# Side-chain substitutions in a nanobody against a pectinesterase inhibitor domain

The target was a pectinesterase inhibitor domain-containing protein from Apioideae.

Target sequence: MASNMYQHLARVWLVMAMIGLFASATEAFGNNRFCKTSDYKQICNLMVKDANNWHDATRNAIQSSIDVAVTLQKMTPTLDKALGRLPGNSKDSTTSTCKETFDNTVDDLKQCLKFLDNNDTASLNIHLSAATSVTDCQDAFQESGAELPPRVAKITEELSKYVSNCLAVSEQT

Starting nanobody, numbered sequentially along the chain: QVQLQESGGGLVQAGGSLRLSCAASGSTKIFVVMGWYRQAPGKQREFVAISLIASNFYAGSVKGRFTISRDNAKNTVYLQMNSLEPEDTAVYYCNVLNGSSEYWGQGTQVTVSA

Predicted structure:
Amino acid sequence: MASNMYQHLARVWLVMAMIGLFASATEAFGNNRFCKTSDYKQICNLMVKDANNWHDATRNAIQSSIDVAVTLQKMTPTLDKALGRLPGNSKDSTTSTCKETFDNTVDDLKQCLKFLDNNDTASLNIHLSAATSVTDCQDAFQESGAELPPRVAKITEELSKYVSNCLAVSEQT
Amino acid sequence: QVQLQESGGGLVQAGGSLRLSCAASGSTKIFVVMGWYRQAPGKQREFVAISLIASNFYAGSVKGRFTISRDNAKNTVYLQMNSLEPEDTAVYYCNVLNGSSEYWGQGTQVTVSA
């Protein structure tokens, strides 16, 4: 009886040790406390990196979002090909909406860094909330009847999760 | 100052495989946007693949044959290239964004013989 129990405990200990090693390797950026209320915790932990204070966690989350938003901004020219069969005024309206959406998202997120540096948390939260409008380009494509290129749609979806994480992190004062 | 070093290029026969690596140094530990581009002789540089934290994206010409992956602990991005064709012959460049600044490696040559 005692020997059986020790073998069971040893197996459990080995399994827990192996889980602990794999967990450490897969959780290189850990369970950051600033991600506690995030709906996308694994993404959030990578966005905040190794930050250990509110200011750095919020800065890192916003900067991560800017990098993705800039990627979308650079993809704006590829949208002309997707719209090539639309009437000219519908194509121009959709293209303008998408360019404006991506430009405004980048600008709002960059302003958030300035508000953070100035400790203006009210303006920070307003501009983070405004950046949730990143989906307006997808809506314009749906209204035009054209299909948003799947790559742009997926990057937009991921960026929306990043902005949600910025709000979650910023609220952990 | 971010520095990128590509490796893993070489000569391979059509249908073969190569794995490219790009190691980043001189910066923070993780890059959110990492990618691969290529430039064939006499052509403009073209998009191959990008990796975000949760998603990967490919040019249509390589989709299903190439796989981008990343190891955030090593600050490294990989490009697994399978079913290589002569049209894949190019210099392959690693690209990352950091603080909205864009960084490029020096490139690694991939040559696919018929």

Every structure and outcome described here was computed, and none was measured in a laboratory.

## I30L and I50G

The predicted outcome of I30L with I50G was a large loss of binding. In CDR1, I30 had rested against target F29, L46 and K49, while I50 in CDR2 only grazed target T71. The variant could not be placed reliably. Altered branching at 30 or a more flexible backbone at 50 could have been responsible.

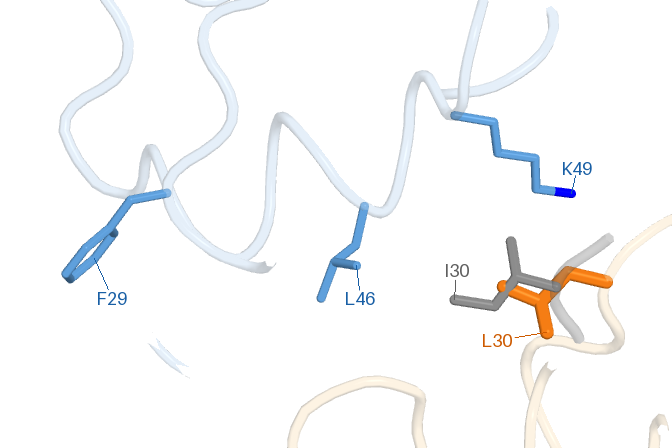
I30L near target F29, L46 and K49, with the old side chain gray, the new one orange and target residues blue. Dashes in these pictures mark polar contacts in a single prediction; a bond that most other predictions lack is treated as absent in the text.

## F57W and S100N

With F57W and S100N applied, predicted binding fell sharply. F57 in CDR2 had lain against target R151, K154 and I155, whereas S100 in CDR3 was peripheral. No dependable complex emerged, so crowding by the larger tryptophan remained only a possibility.

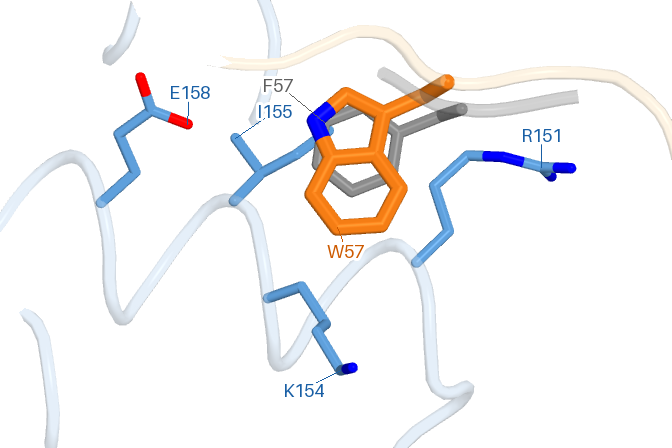
F57W with target R151, K154, I155 and E158.

## L52R and N98D

L52R with N98D was flagged for a large predicted affinity loss, and its placement was uncertain. L52 in CDR2 had contacted target V68, I155 and E158, a partly hydrophobic surface where a charge might be costly. In CDR3, N98 had brushed target D67, which an aspartate could repel.

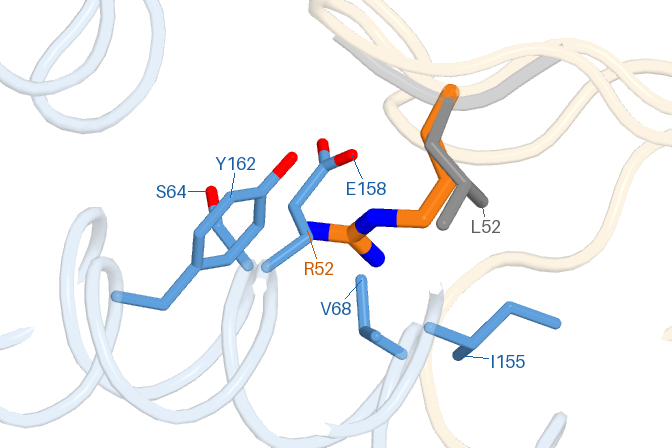
L52R, overlaid on the parent's pose, with target S64, V68, I155, E158 and Y162.

## I53P and L97V

The I53P/L97V variant was predicted to bind more weakly than the parent sequence, still the starting design. In CDR2, I53 had packed against target L46 and Y162 and made backbone hydrogen bonds to E158 and Y162. Proline, which lacks a backbone NH, kept only the L46 contact. In CDR3, V97 touched target V70 instead of D67. The binder also shifted, losing contacts with target I155, E158 and R151.

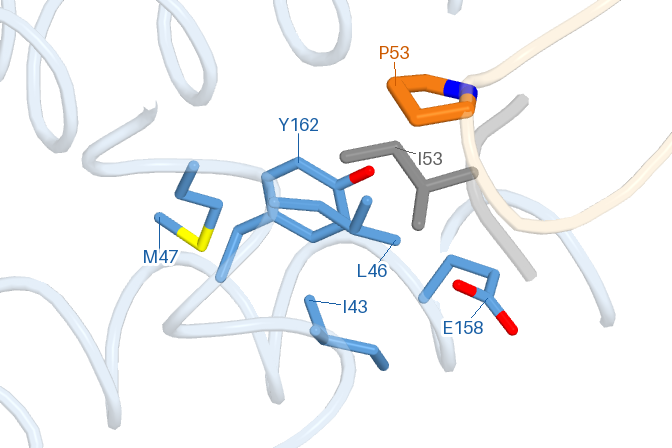
I53P with target I43, L46, M47, E158 and Y162.

## I30V and L97Y

The computed outcome of I30V with L97Y was a large loss of binding. Valine shortened the side chain that met target F29, L46 and K49, while tyrosine put a bulky ring where leucine met target D67. Without a trustworthy complex, neither explanation could be preferred.

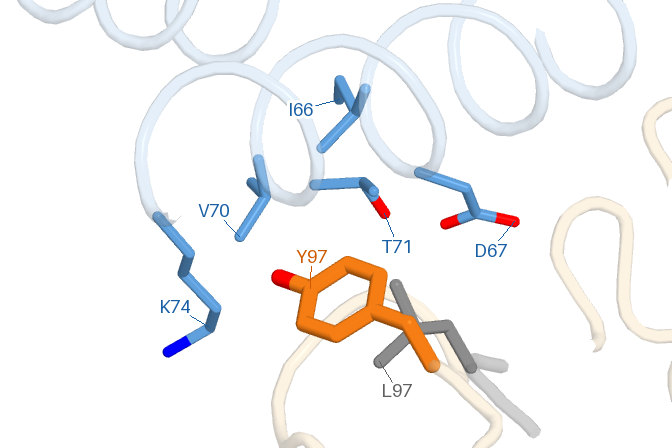
L97Y with target I66, D67, V70, T71 and K74.

## K29S and L97I

With K29S and L97I applied, predicted binding was enhanced, and this variant became the parent sequence. In CDR1, K29 had skimmed target D50; serine instead rested against target K49, perhaps helped by removing a like charge. I97 kept leucine's contact with target D67 and added V70 and T71, suggesting a better fit along that helix. Binder E102 gained packing against target K74, although some CDR2 contacts lapsed. Either substitution could have supplied the gain.

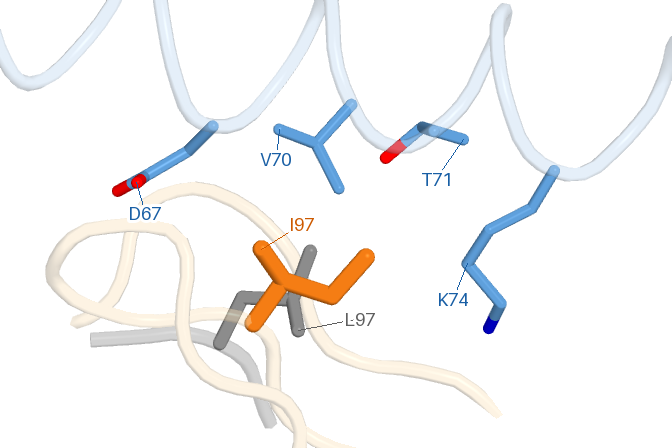
L97I with target D67, V70, T71 and K74.

## L52W and I53E

L52W with I53E was flagged for a severe predicted affinity loss. In the new parent, L52 contacted target V68 and E158, and I53 contacted target L46 and M47. The variant had no credible placement. Glutamate would plausibly be unwelcome on that nonpolar patch, and tryptophan may have been too large.

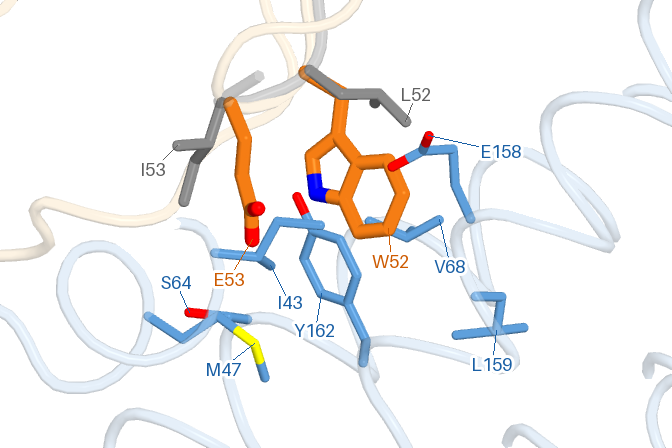
L52W and I53E, overlaid on the parent's pose, with target I43, M47, S64, V68, E158, L159 and Y162.

## L52K and I53P

The L52K/I53P variant was predicted to be a far weaker binder than the parent sequence, again without a reliable complex. Lysine brought a charge toward target V68, and proline constrained the loop beside target L46 and M47. As with arginine, the nearby target E158 did not rescue a variant with a positive residue at 52.

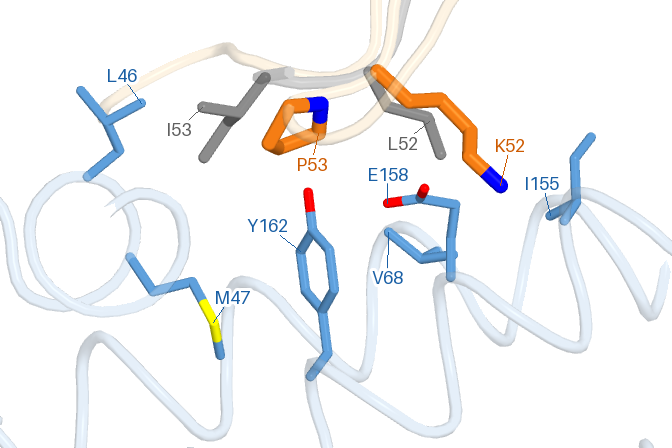
L52K and I53P, overlaid on the parent's pose, with target L46, M47, V68, I155, E158 and Y162.

## L52I and S100G

The predicted outcome of L52I with S100G was a gain in binding, and both were carried forward. Position 52 stayed hydrophobic but exchanged target V68 and E158 for I155. S100 had only skirted target Q63, I66, V70 and K110, whereas G100 made a backbone hydrogen bond to target D67. Glycine's conformational freedom may have allowed that approach, though its contribution was not isolated.

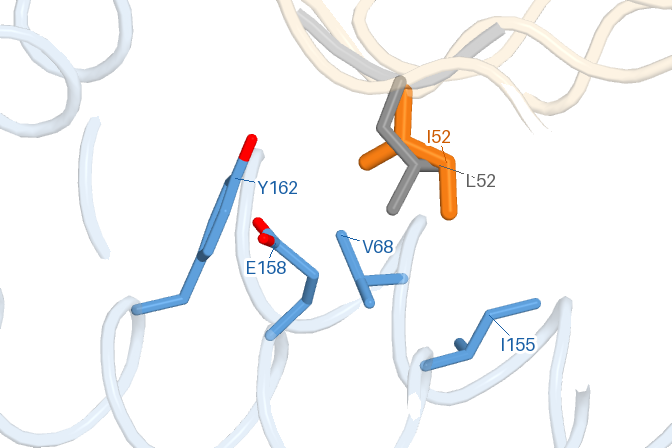
L52I with target V68, I155, E158 and Y162.

## I30R and V32S

With I30R and V32S applied, predicted binding was reduced. R30 kept the backbone hydrogen bond to target K49 but lost isoleucine's packing there, and placed one positive charge near another. S32, also in CDR1, retained valine's contact with target S64 and added a hydrogen bond to it. That bond was evidently not enough to carry the pair.

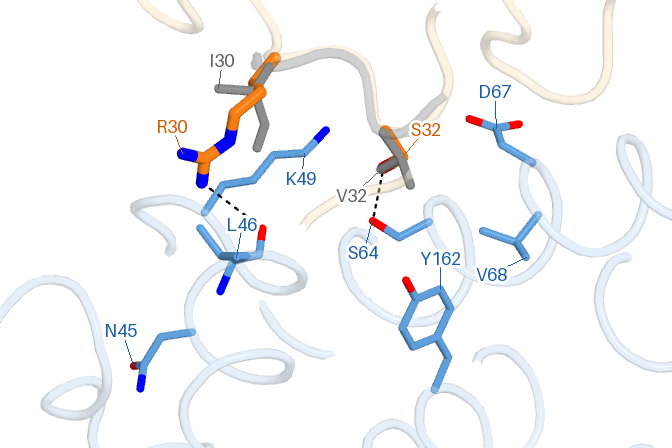
I30R and V32S with target N45, L46, K49, S64, D67, V68 and Y162.

## V32T and I53L

V32T with I53L was flagged for a predicted affinity gain and became the parent sequence. Threonine kept the packing against target S64 and added a hydrogen bond, as suits a residue with valine's branched shape and a hydroxyl. I53 had been touching target L46 and Y162; leucine reached M47 as well, apparently covering the hydrophobic patch more fully. Both changes could have contributed.

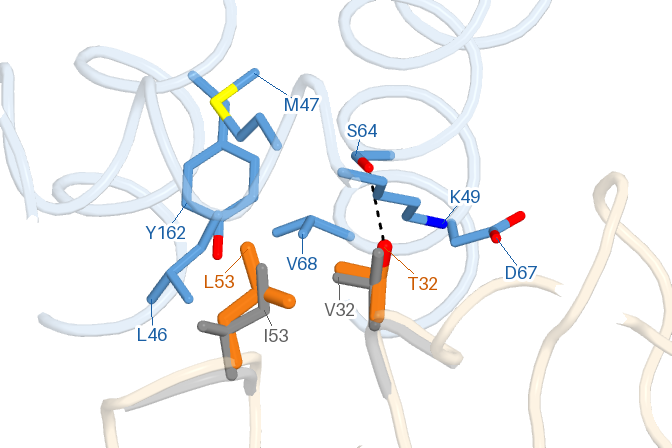
V32T and I53L with target L46, M47, K49, S64, D67, V68 and Y162.

## I30Q and T32W

The I30Q/T32W variant was a weaker binder than the parent sequence in the prediction. Q30 gave up both packing and the backbone hydrogen bond at target K49. W32 spread across target K49, Q63 and S64 but lost the hydrogen bond to S64. Elsewhere, framework Y37 lost its hydrogen bond to target K74, and binder L53 left target M47, so the larger ring may have disturbed the wider fit.

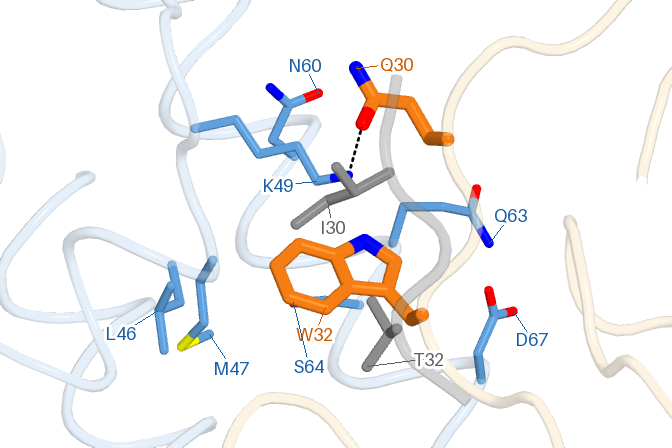
T32W and I30Q with target L46, M47, K49, N60, Q63, S64 and D67.

## T32S and F57D

The expected outcome of T32S with F57D was a loss of binding. Serine preserved threonine's interactions with target S64. Aspartate, however, kept only target K154 from the R151, K154 and I155 surface that phenylalanine had covered. This suggested that nonpolar coverage mattered more than complementary charge, although serine could not be cleared. Despite some new contacts, the hydrogen bonds from binder Y37 to target K74 and binder S55 to target E158 also disappeared.

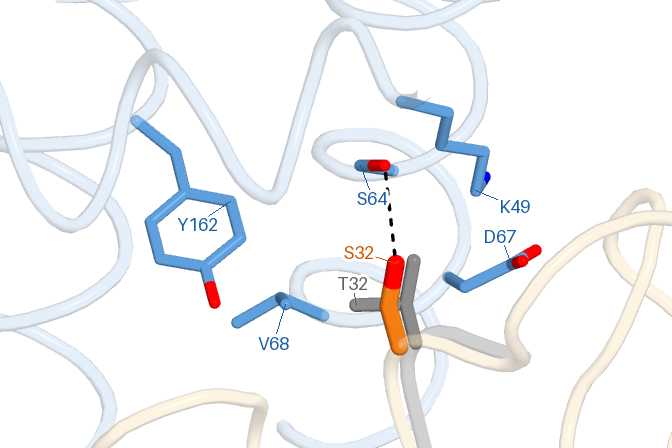
T32S with target K49, S64, D67, V68 and Y162.

## L53V and N98W

With L53V and N98W applied, computed binding was reduced. The shorter valine still reached target L46 but lost M47 and Y162. W98, like asparagine, hardly engaged target D67. Lost hydrophobic coverage at 53 was therefore the likelier cause.

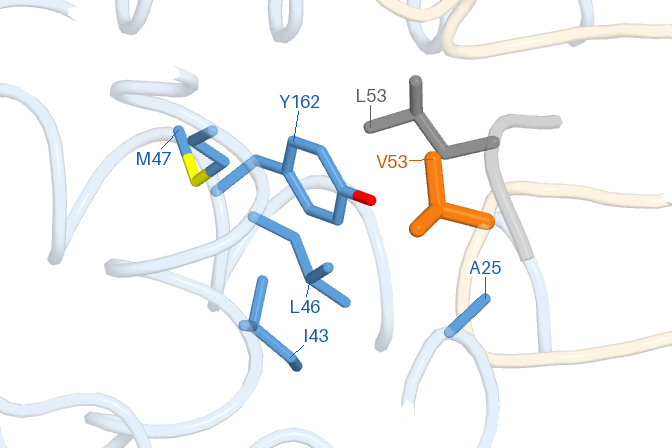
L53V with target A25, I43, L46, M47 and Y162.

## I52F and F57V

I52F with F57V was flagged as making no real difference to predicted affinity, and the parent sequence was retained. F52 added target V68, T71 and E158 to the existing I155 contact, while V57 still met target R151, K154 and I155. Further contacts appeared with target M75 and Y162. The contacts did not explain why this broader interface brought no gain.

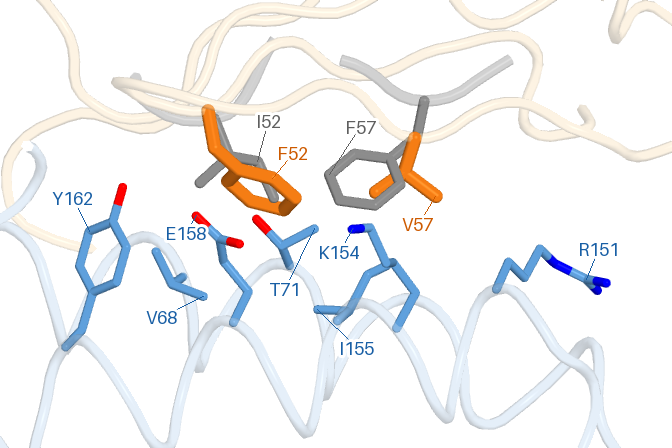
I52F and F57V with target V68, T71, R151, K154, I155, E158 and Y162.

## The final design and the target's preferences

The best design carried K29S, V32T, L52I, I53L, L97I and S100G. Its interface was modelled with confidence, and it was predicted to bind far better than the starting nanobody.

Final sequence: QVQLQESGGGLVQAGGSLRLSCAASGSTSIFTVMGWYRQAPGKQREFVAISILASNFYAGSVKGRFTISRDNAKNTVYLQMNSLEPEDTAVYYCNVINGGSEYWGQGTQVTVSA

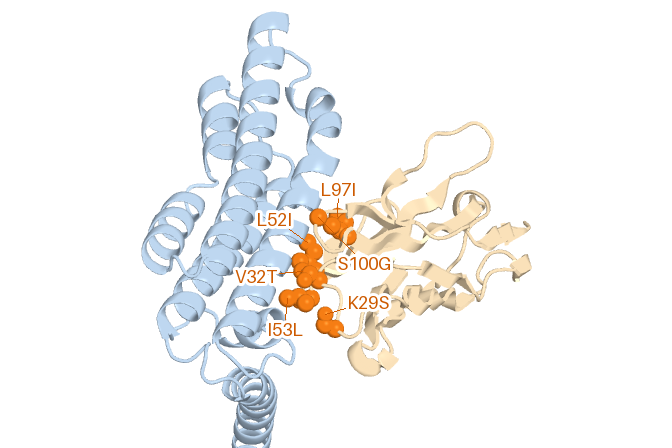
The whole final complex, with the target pale blue, the binder pale orange and side chains that differ from the start as orange spheres.

Because substitutions came in pairs, the preferences at individual positions remained inferences. In CDR2, the predictions favored hydrophobic side chains: leucine at 53 against target L46, M47 and Y162, isoleucine at 52 against I155, and phenylalanine at 57 across R151, K154 and I155. Phenylalanine at 52 was tolerated together with valine at 57.

In CDR1, they favored keeping I30 against target K49, with a small serine at 29 and threonine at 32 to pack and hydrogen-bond with target S64. In CDR3, they favored isoleucine at 97 along target D67, V70 and T71, and glycine at 100, whose backbone joined that of G99 in bonding to D67.

Unchanged binder residues completed the interface. V33 packed against target D67 and V68, F47 against R151, and S55 hydrogen-bonded to E158. Target K74 was held by hydrogen bonds from binder Y37 and N95 and a salt bridge from E102.

The predictions disfavored variants that replaced I30, put charges at 52, 53 or 57, used proline or valine at 53, or introduced tryptophan at 32, 52 or 57 or tyrosine at 97. Overall, they favored modest changes in shape that preserved hydrophobic packing and added well-placed hydrogen bonds.